# One Binder, One Antidote Protein: Mutations Worked Step by Step

The target is an addiction module antidote protein from Pseudomonadota, possibly one domain of it. Such proteins typically neutralize a partner toxin. The binder is a 91-residue miniprotein.

Nothing here was measured: the structures are predicted, and each verdict on binding is computed from how the predicted interface looks.

Target sequence: MTITKKINVSELPEFDAAEYLNSEEEVAAYLTAVLEENDPALLAAALGDIARSRGMSQIAKDSGITREALYKALRPGSEPRFDTISRVCTALGIRLVAQPMH

Starting design: DTRKRLVALLIRLETGGRRPSDLPFEEKIEVFKLAIIISRMSEEQLKELIKRLEEAESEEEKKRVVEEFLSKLAAEAGSGGSLSFKVKRIN

Computed backbone of the complex, before any changes:
Amino acid sequence: MTITKKINVSELPEFDAAEYLNSEEEVAAYLTAVLEENDPALLAAALGDIARSRGMSQIAKDSGITREALYKALRPGSEPRFDTISRVCTALGIRLVAQPMH
Amino acid sequence: DTRKRLVALLIRLETGGRRPSDLPFEEKIEVFKLAIIISRMSEEQLKELIKRLEEAESEEEKKRVVEEFLSKLAAEAGSGGSLSFKVKRIN
């Protein structure tokens, strides 16, 4: 059926990555794809998506970072210190491993 | 957020509107890649894509617009890093 109408993008619902992050495998796949971009702000935003899917209060507890500082560090456009990134990854049960490209 | 709205639209076009819980793992990977691509587009590229999508009058035409745009971006991105990271569970 080809019944379609023109769309107005401003009226569409927004994508929420957290809705797609229900298993550890999905979280790992998402974070891996993000890391391939080599973009610290993108990584911070992705960790925010993951933390929201797991529960910000729990991640704050497990990382030793206050919930308020975690929200600030992981919002889009933030470039947190690597120490913050490392603590969040550990709280998520994630280990970052370097690999050569070739 | 315009980028998030675009991602939602493109997912609908690619998955036929299936719910996140109904997507197999491999399709979720493509969703993640799509979201990343859109997040990294320049403002000019974003405006051009929106214009073309809003001008398209059929779902098939919209899919063609998306395919052409993503292929152009993929060709420009190339692979260039000498080091990458992978995520592994601690246990």

In the starting model, the binder's helix 1 lies along the target's early segment, with Arg5 reaching target Val9, Ser10, Leu12 and Glu14, and Val7, Ala8 and Ile11 meeting target Phe15. Helix 2 covers target helices: Phe32 meets Tyr20 and Tyr30, Ile36 meets Ala33 and Val34, and Lys28 and Arg40 form salt bridges with acidic residues. Helices 3 and 4 border target Lys6 and Ile7.

Each step mutates the running best. A variant replaces it only if its modelled interaction is stronger; otherwise its mutations are dropped. Try to guess each answer before reading on.

## Step 1: K88N

Lys88 sits on the binder's strand 1, with no steady contact to the target. What happens when this long, charged side chain becomes the shorter, neutral Asn?

Result: The modelled interaction stays about the same, so the running best is still the starting design. Asn88 shows a backbone-to-backbone hydrogen bond with target Arg95. Such a bond depends little on the side chain, which may be why the swap matters so little.

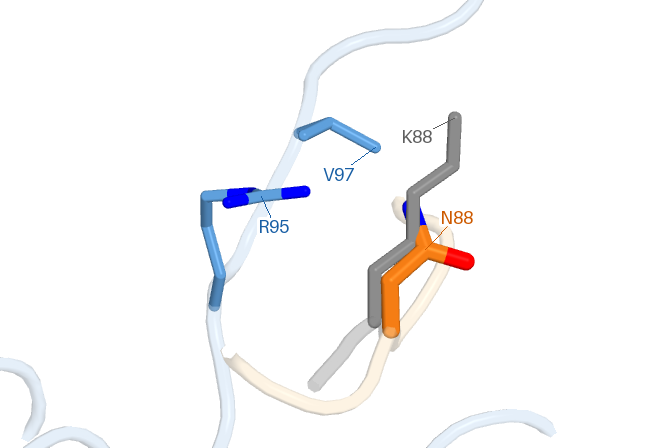
Close-up of K88N, with the old side chain in gray, the new one in orange and the target's Arg95 and Val97 in blue. Throughout, dashed lines are the polar contacts of just the one model drawn; the text goes by what most predictions agree on, which may be fewer bonds.

## Step 2: I36E, K88T

Ile36, on helix 2, packs against target Ala33, Val34 and Glu37. Lys88 again starts without a steady contact. What do Glu at 36 and Thr at 88 do together?

Result: The modelled interaction gets far weaker, and the running best is unchanged. The model no longer places the binder reliably, so no new contacts can be read from it. A likely factor is the negative charge of Glu36, set among nonpolar residues and near the target's own Glu37, though the pair was not tested apart.

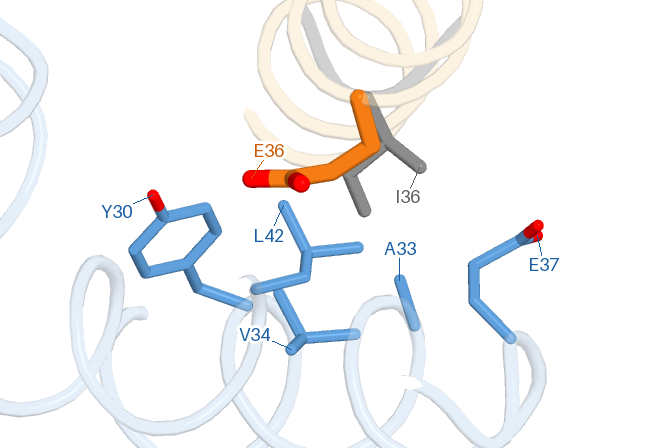
Close-up of I36E, laid onto the earlier design's pose, with the target's Tyr30, Ala33, Val34, Glu37 and Leu42.

## Step 3: K4L, K62Q

Lys4, on helix 1, packs against target Glu14 and shares a backbone-to-backbone hydrogen bond with target Phe15. Lys62, on helix 4, packs against target Ile7. What if they become Leu and Gln?

Result: The modelled interaction gets stronger, and this variant becomes the running best. Leu4 keeps both of its predecessor's contacts. Gln62 now packs on target Lys6 and hydrogen-bonds to the backbone of Ile7. Removing a positive charge beside Lys6 may help, but the two mutations came together and the credit cannot be divided.

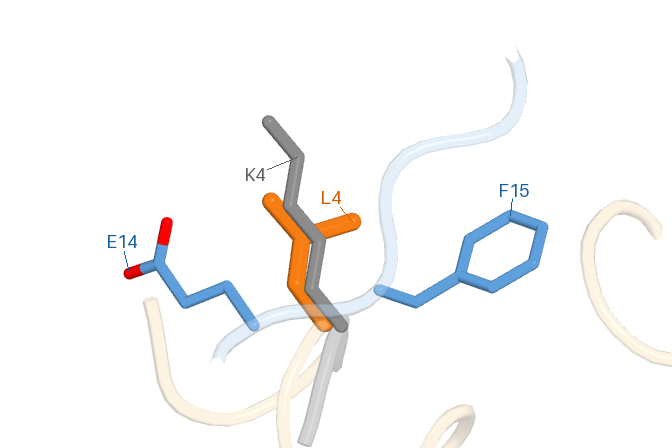
Close-up of K4L with the target's Glu14 and Phe15.

## Step 4: L13G, K28R, A56G, E57L

Leu13, on helix 1, brushes target Ile7. Lys28, on helix 2, packs on target Tyr20 and Glu26 and forms a salt bridge with Glu26. In a loop, Ala56 makes a backbone hydrogen bond to target Lys6, which Glu57 touches lightly. What follows from changing all four?

Result: The modelled interaction gets far weaker, and the running best stays put. The whole pose shifts. Arg28 keeps the salt bridge, Gly13 loses its contact, and Gly56 only grazes the target. Glycine makes a chain more flexible, so two new glycines may contribute, but no single mutation can be blamed.

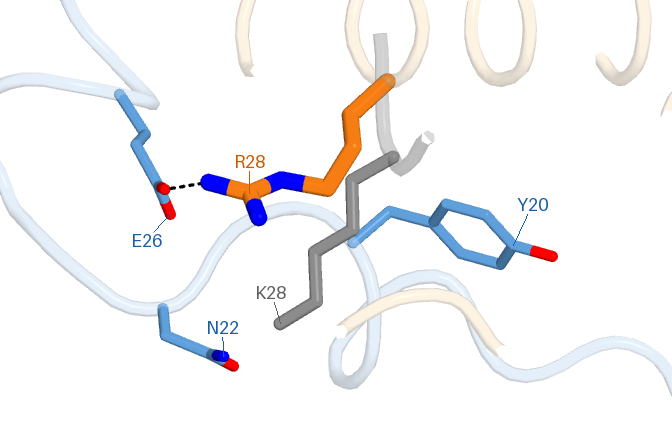
Close-up of K28R with the target's Tyr20, Asn22 and Glu26.

## Step 5: L9I

Leu9, on helix 1, packs against target Ile7, Val9 and Leu12. Ile is equally greasy but branched differently. Does the swap matter?

Result: It does: the modelled interaction gets weaker, and the mutation is discarded. Yet Ile9 touches the same three residues, and binder Arg12 even gains a contact with target Leu12. The contacts do not explain the drop.

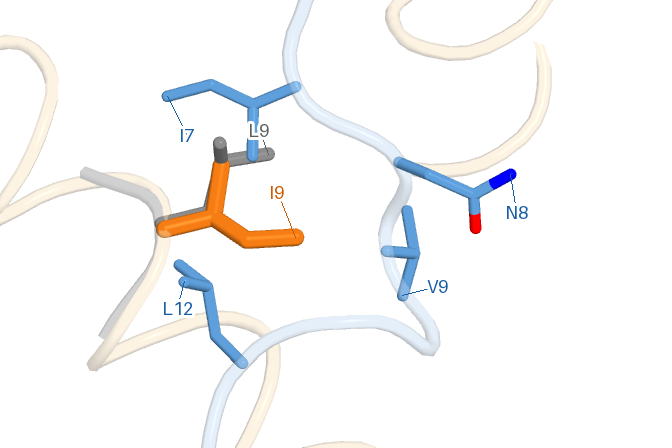
Close-up of L9I with the target's Ile7, Asn8, Val9 and Leu12.

## Step 6: V7L, E57D

Val7, on helix 1, packs on target Phe15, while Glu57 only brushes target Lys6. What do a longer nonpolar side chain at 7 and a shorter acid at 57 bring?

Result: A weaker modelled interaction, so neither is kept. Leu7 still meets Phe15 and Asp57 still brushes Lys6, but binder Ala35 loses its own contact with Phe15. The bulkier Leu may crowd that shared spot; the pairing leaves this uncertain.

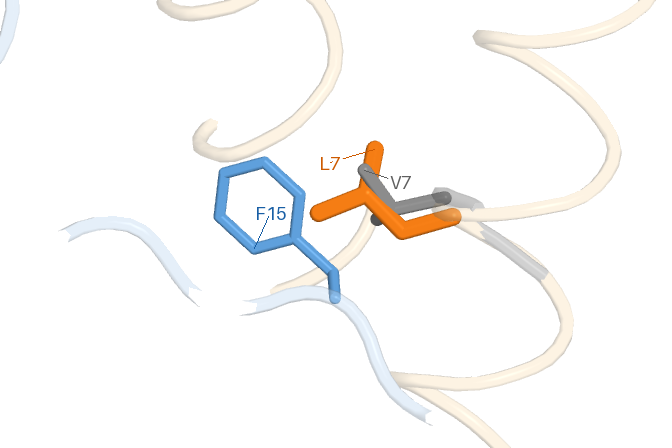
Close-up of V7L with the target's Phe15.

## Step 7: K28F, E55M

Lys28 packs on target Tyr20 and Glu26 and holds its salt bridge with Glu26. Glu55, on helix 3, has no steady target contact. How does the interface respond to Phe at 28 and Met at 55?

Result: The modelled interaction gets far weaker, and the running best remains. Phe28 still packs on Tyr20 and Glu26, but an uncharged ring cannot form the salt bridge, a plausible part of the loss. Nearby, binder Leu23 also lets go of Tyr20.

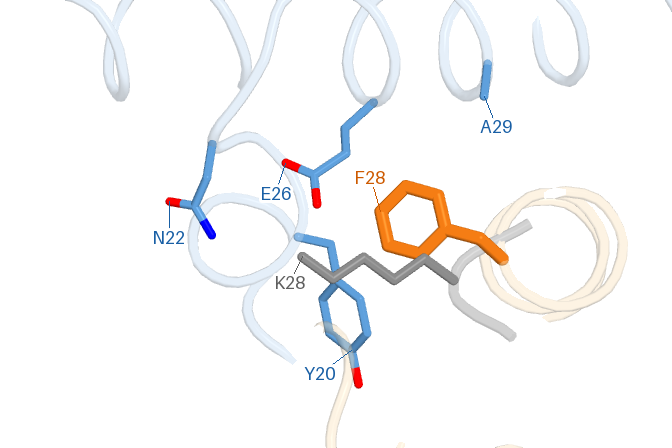
Close-up of K28F with the target's Tyr20, Asn22, Glu26 and Ala29.

## Step 8: V31W

Val31, on helix 2, packs against target Phe15 and Tyr20. Both are aromatic; would a large aromatic Trp suit them?

Result: The modelled interaction gets weaker, and Val31 is retained. Trp31 has no steady contact with the target, although binder Lys28 gains a hydrogen bond to the backbone of Tyr20. The likeliest reason is size: the space that holds Val seems too small for Trp.

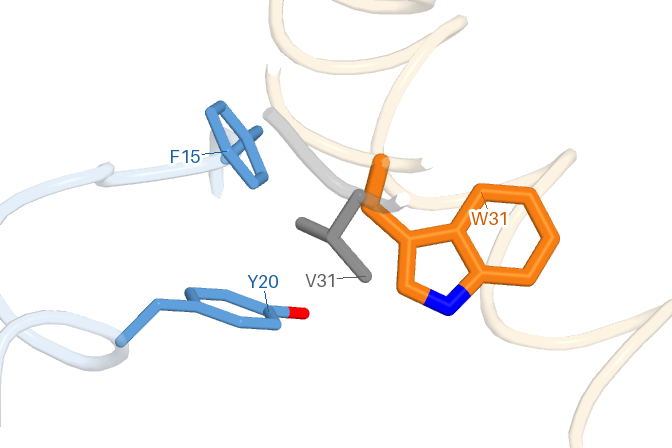
Close-up of V31W with the target's Phe15 and Tyr20.

## Step 9: A35H

Ala35, on helix 2, packs lightly on target Phe15. What does a larger, polar, aromatic His do there?

Result: The modelled interaction gets stronger, and A35H joins the running best. His35 packs on both Phe15 and Tyr30 of the target and hydrogen-bonds to Tyr30. It probably suits the site because its ring can pack while its polar atoms can bond. As a lone mutation, it earns the credit itself.

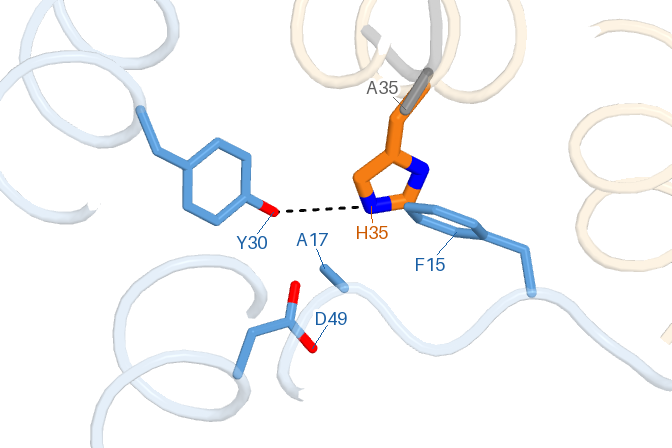
Close-up of A35H with the target's Phe15, Ala17, Tyr30 and Asp49.

## Step 10: D1S, L9A, R12L, E59V

Asp1 makes a backbone hydrogen bond to target Glu14. Leu9 packs on target Ile7, Val9 and Leu12, and Arg12 on Ile7. Glu59, on helix 4, packs on target Thr4 and pairs with its backbone. What comes of all four changes?

Result: Again the modelled interaction gets stronger, and the set is carried forward. Ser1 keeps its bond, while Ala9 only grazes its old neighbors. Leu12 packs on target Ile3, Ile7 and Leu12; Val59 packs on Ile3, Thr4 and Lys5. Nonpolar side chains probably suit the area around Ile3 better than charged ones, though the four share the credit.

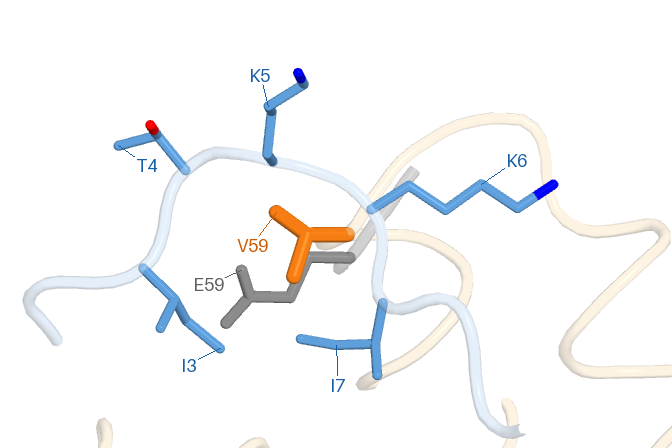
Close-up of E59V with the target's Ile3, Thr4, Lys5, Lys6 and Ile7.

## Step 11: S1Y, A8V, I36F, E54D

Ser1 makes its backbone bond to target Glu14, and Ala8 packs on target Leu12 and Phe15. Ile36 packs on target Tyr30, Ala33, Val34 and Glu37, and Glu54, on helix 3, makes a backbone hydrogen bond to target Lys6. What do these four replacements do?

Result: The modelled interaction gets far weaker, and all four are dropped. Curiously, Val8 and Phe36 touch more target residues than before, and both backbone bonds survive. Elsewhere, binder Arg5 loses Val9 and Lys28 loses a hydrogen bond to Asn22. Added bulk may strain the fit, but the contacts do not settle it.

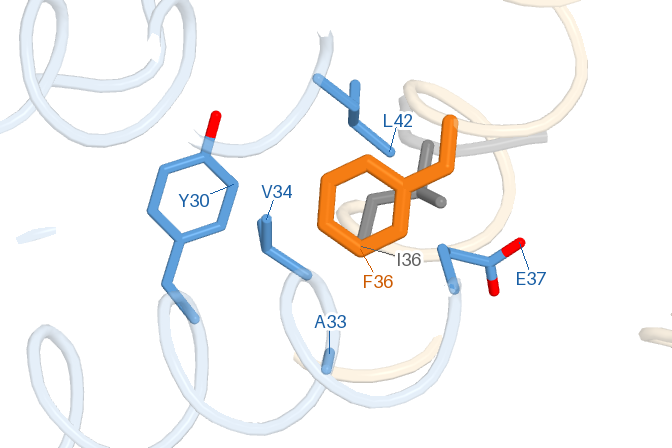
Close-up of I36F with the target's Tyr30, Ala33, Val34, Glu37 and Leu42.

## Step 12: P20H, F25N, R40Y, E57V

Pro20 packs on target Glu19 and Tyr20; Phe25 on Glu25, Glu26 and Ala29. Arg40 packs on target Glu37 and Leu42, with salt bridges to Glu37 and Asp39. Glu57 brushes Lys6. What happens when all four change?

Result: The modelled interaction gets far weaker, leaving the running best intact. His20 keeps only Tyr20, Asn25 merely grazes Glu25, and Val57 has no steady contact. Tyr40 keeps the packing and hydrogen-bonds to Asp39 but, being uncharged, forms no salt bridges. Lost packing at 25 and lost charge at 40 are both plausible causes.

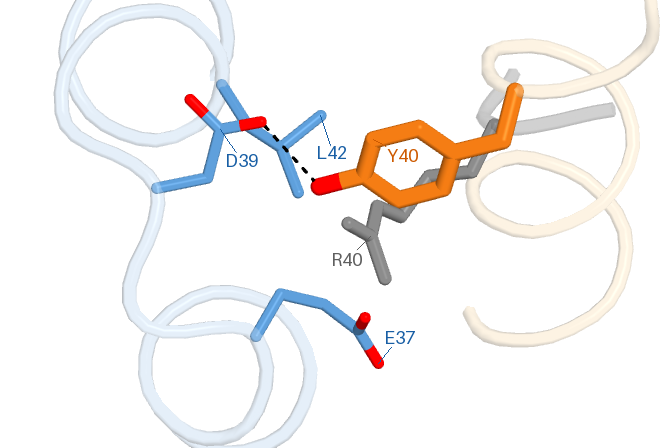
Close-up of R40Y with the target's Glu37, Asp39 and Leu42.

## Step 13: V7T, K63R

Val7 packs on target Phe15, and Lys63, on helix 4, packs on target Ile3. How do Thr and Arg compare?

Result: The modelled interaction is about level, so the running best does not change. Thr7 still packs on Phe15, and Arg63 hydrogen-bonds to the backbone of Ile3. Both swaps roughly preserve size, and Arg keeps the charge, which may be why little moves.

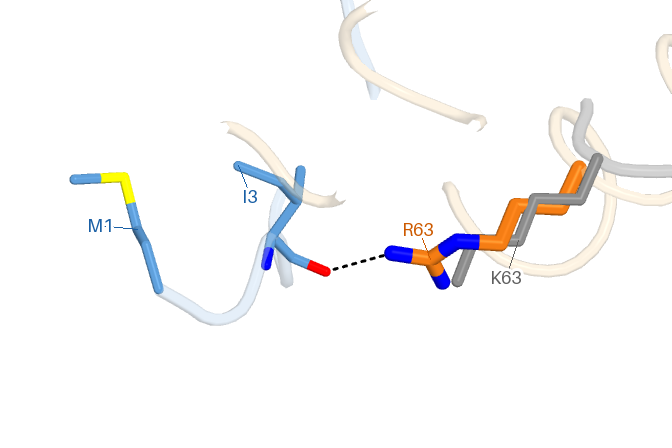
Close-up of K63R with the target's Met1 and Ile3.

## Step 14: R5Q, P20F, E54A, K63E

Arg5 packs on target Val9, Ser10, Leu12 and Glu14, hydrogen-bonds to the backbone of Leu12 and forms a salt bridge with Glu14. Pro20 packs on target Glu19 and Tyr20, Glu54 makes its backbone bond to Lys6, and Lys63 packs on Ile3. What if all four are replaced?

Result: The modelled interaction gets far weaker, and none is kept. Gln5 bonds to the backbones of Ser10 and Leu12 but, without a charge, loses the salt bridge, a likely contributor. Phe20 reaches Tyr20 and Glu26, Ala54 keeps its bond, and Glu63 has no steady contact.

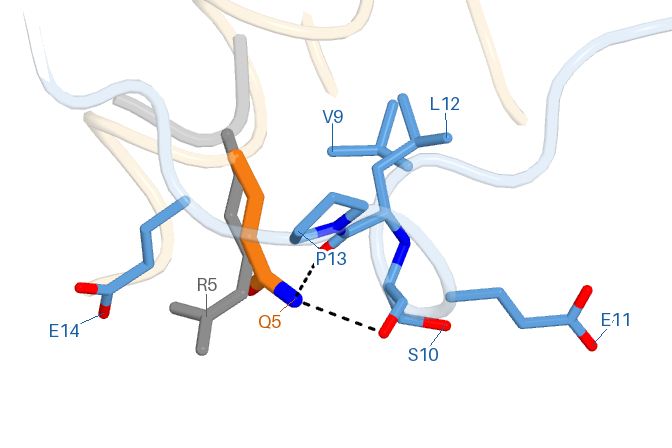
Close-up of R5Q with the target's Val9, Ser10, Glu11, Leu12, Pro13 and Glu14.

## Step 15: S58D

Ser58, in a loop, only brushes target Lys6. Does a negative charge beside that positive residue help?

Result: The modelled interaction is about unchanged, and Ser58 stays. Asp58 also just brushes Lys6, perhaps too lightly for its charge to count.

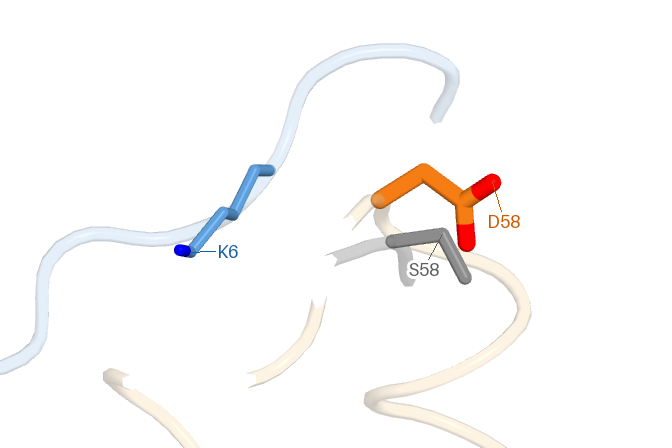
Close-up of S58D with the target's Lys6.

## Step 16: L4W, R5F, R40K, I90F

Leu4 packs on target Glu14 and Arg5 holds its salt bridge there. Arg40 bridges to target Glu37 and Asp39. Ile90, in a loop, packs on target Gly93, Ile94 and Arg95 and pairs with Gly93's backbone. What do two aromatics on helix 1, a Lys at 40 and a Phe at 90 achieve?

Result: The modelled interaction gets weaker, and the running best holds. Trp4 adds packing on Phe15, but Phe5 loses the salt bridge, Lys40 keeps only the one to Asp39, and Phe90 has no steady contact. Lost charge pairing is one likely cause among several.

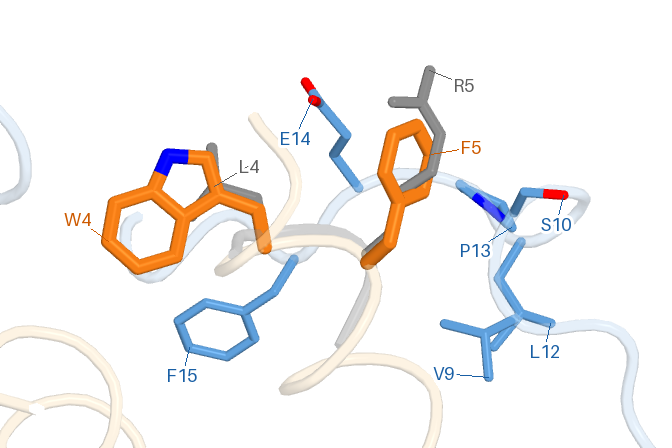
Close-up of R5F and L4W with the target's Val9, Ser10, Leu12, Pro13, Glu14 and Phe15.

## Step 17: K33R

Lys33, on helix 2, has no steady target contact. Does exchanging it for Arg, also positively charged, change anything?

Result: The modelled interaction is about the same, so Lys33 stays. Arg33 makes no steady contact either, a fair reason for the small effect.

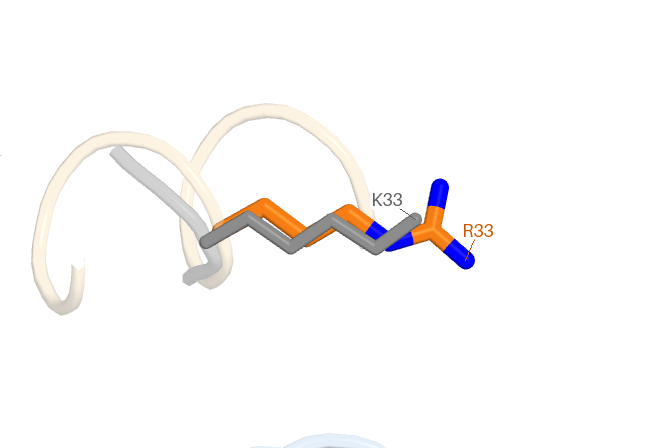
Close-up of K33R, where no target residue is close enough to be drawn.

## The Final Design

The overall best is the variant from step 10, carrying K4L, K62Q, A35H, D1S, L9A, R12L and E59V. Its modelled interaction is far stronger than the starting design's.

Final design: STRLRLVAALILLETGGRRPSDLPFEEKIEVFKLHIIISRMSEEQLKELIKRLEEAESVEEQKRVVEEFLSKLAAEAGSGGSLSFKVKRIN

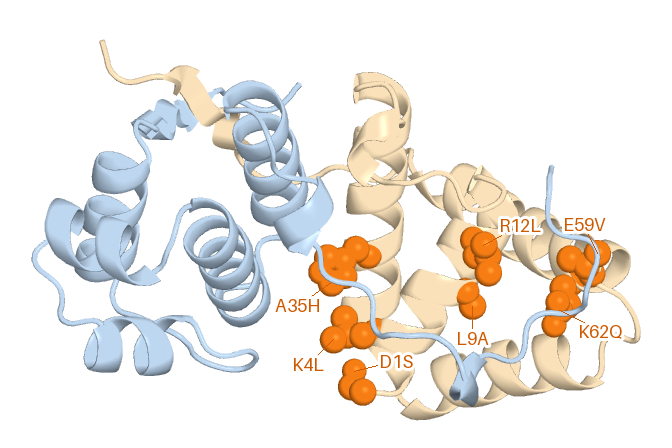
The whole final complex, with the target in pale blue, the binder in pale orange and the side chains that differ from the start as orange spheres.

## What This Target Wants from a Binder

The predictions favor a compact, mostly nonpolar face on helix 2 against target Phe15, Tyr20, Tyr30, Ala33 and Val34. Position 31 wants something small like Val; Trp alone weakened it. Position 35 rewards His, the clearest single gain. Position 36 is best left as Ile, since sets containing Glu or Phe there fared far worse.

Around that face, positive charge should meet the target's acids: Arg5 with Glu14, Lys28 with Glu26, Arg40 with Glu37 and Asp39. Every set that altered one of these lost ground, even when Arg replaced Lys28, but always with other mutations present.

Near target Ile3 and Ile7, Leu12 and Val59 are favored, with Gln62 beside them. Position 9 is subtler: Ile alone did worse than Leu, while Ala arrived within a successful set. Position 7 accepts Val or Thr, and Leu looks less welcome.

Positions 33, 58 and 88 offer little leverage: their single swaps changed almost nothing. What to avoid is extra bulk in tight places, acids against nonpolar or acidic patches, and trust in contact alone, since several variants kept or gained contacts and were still predicted to bind less well.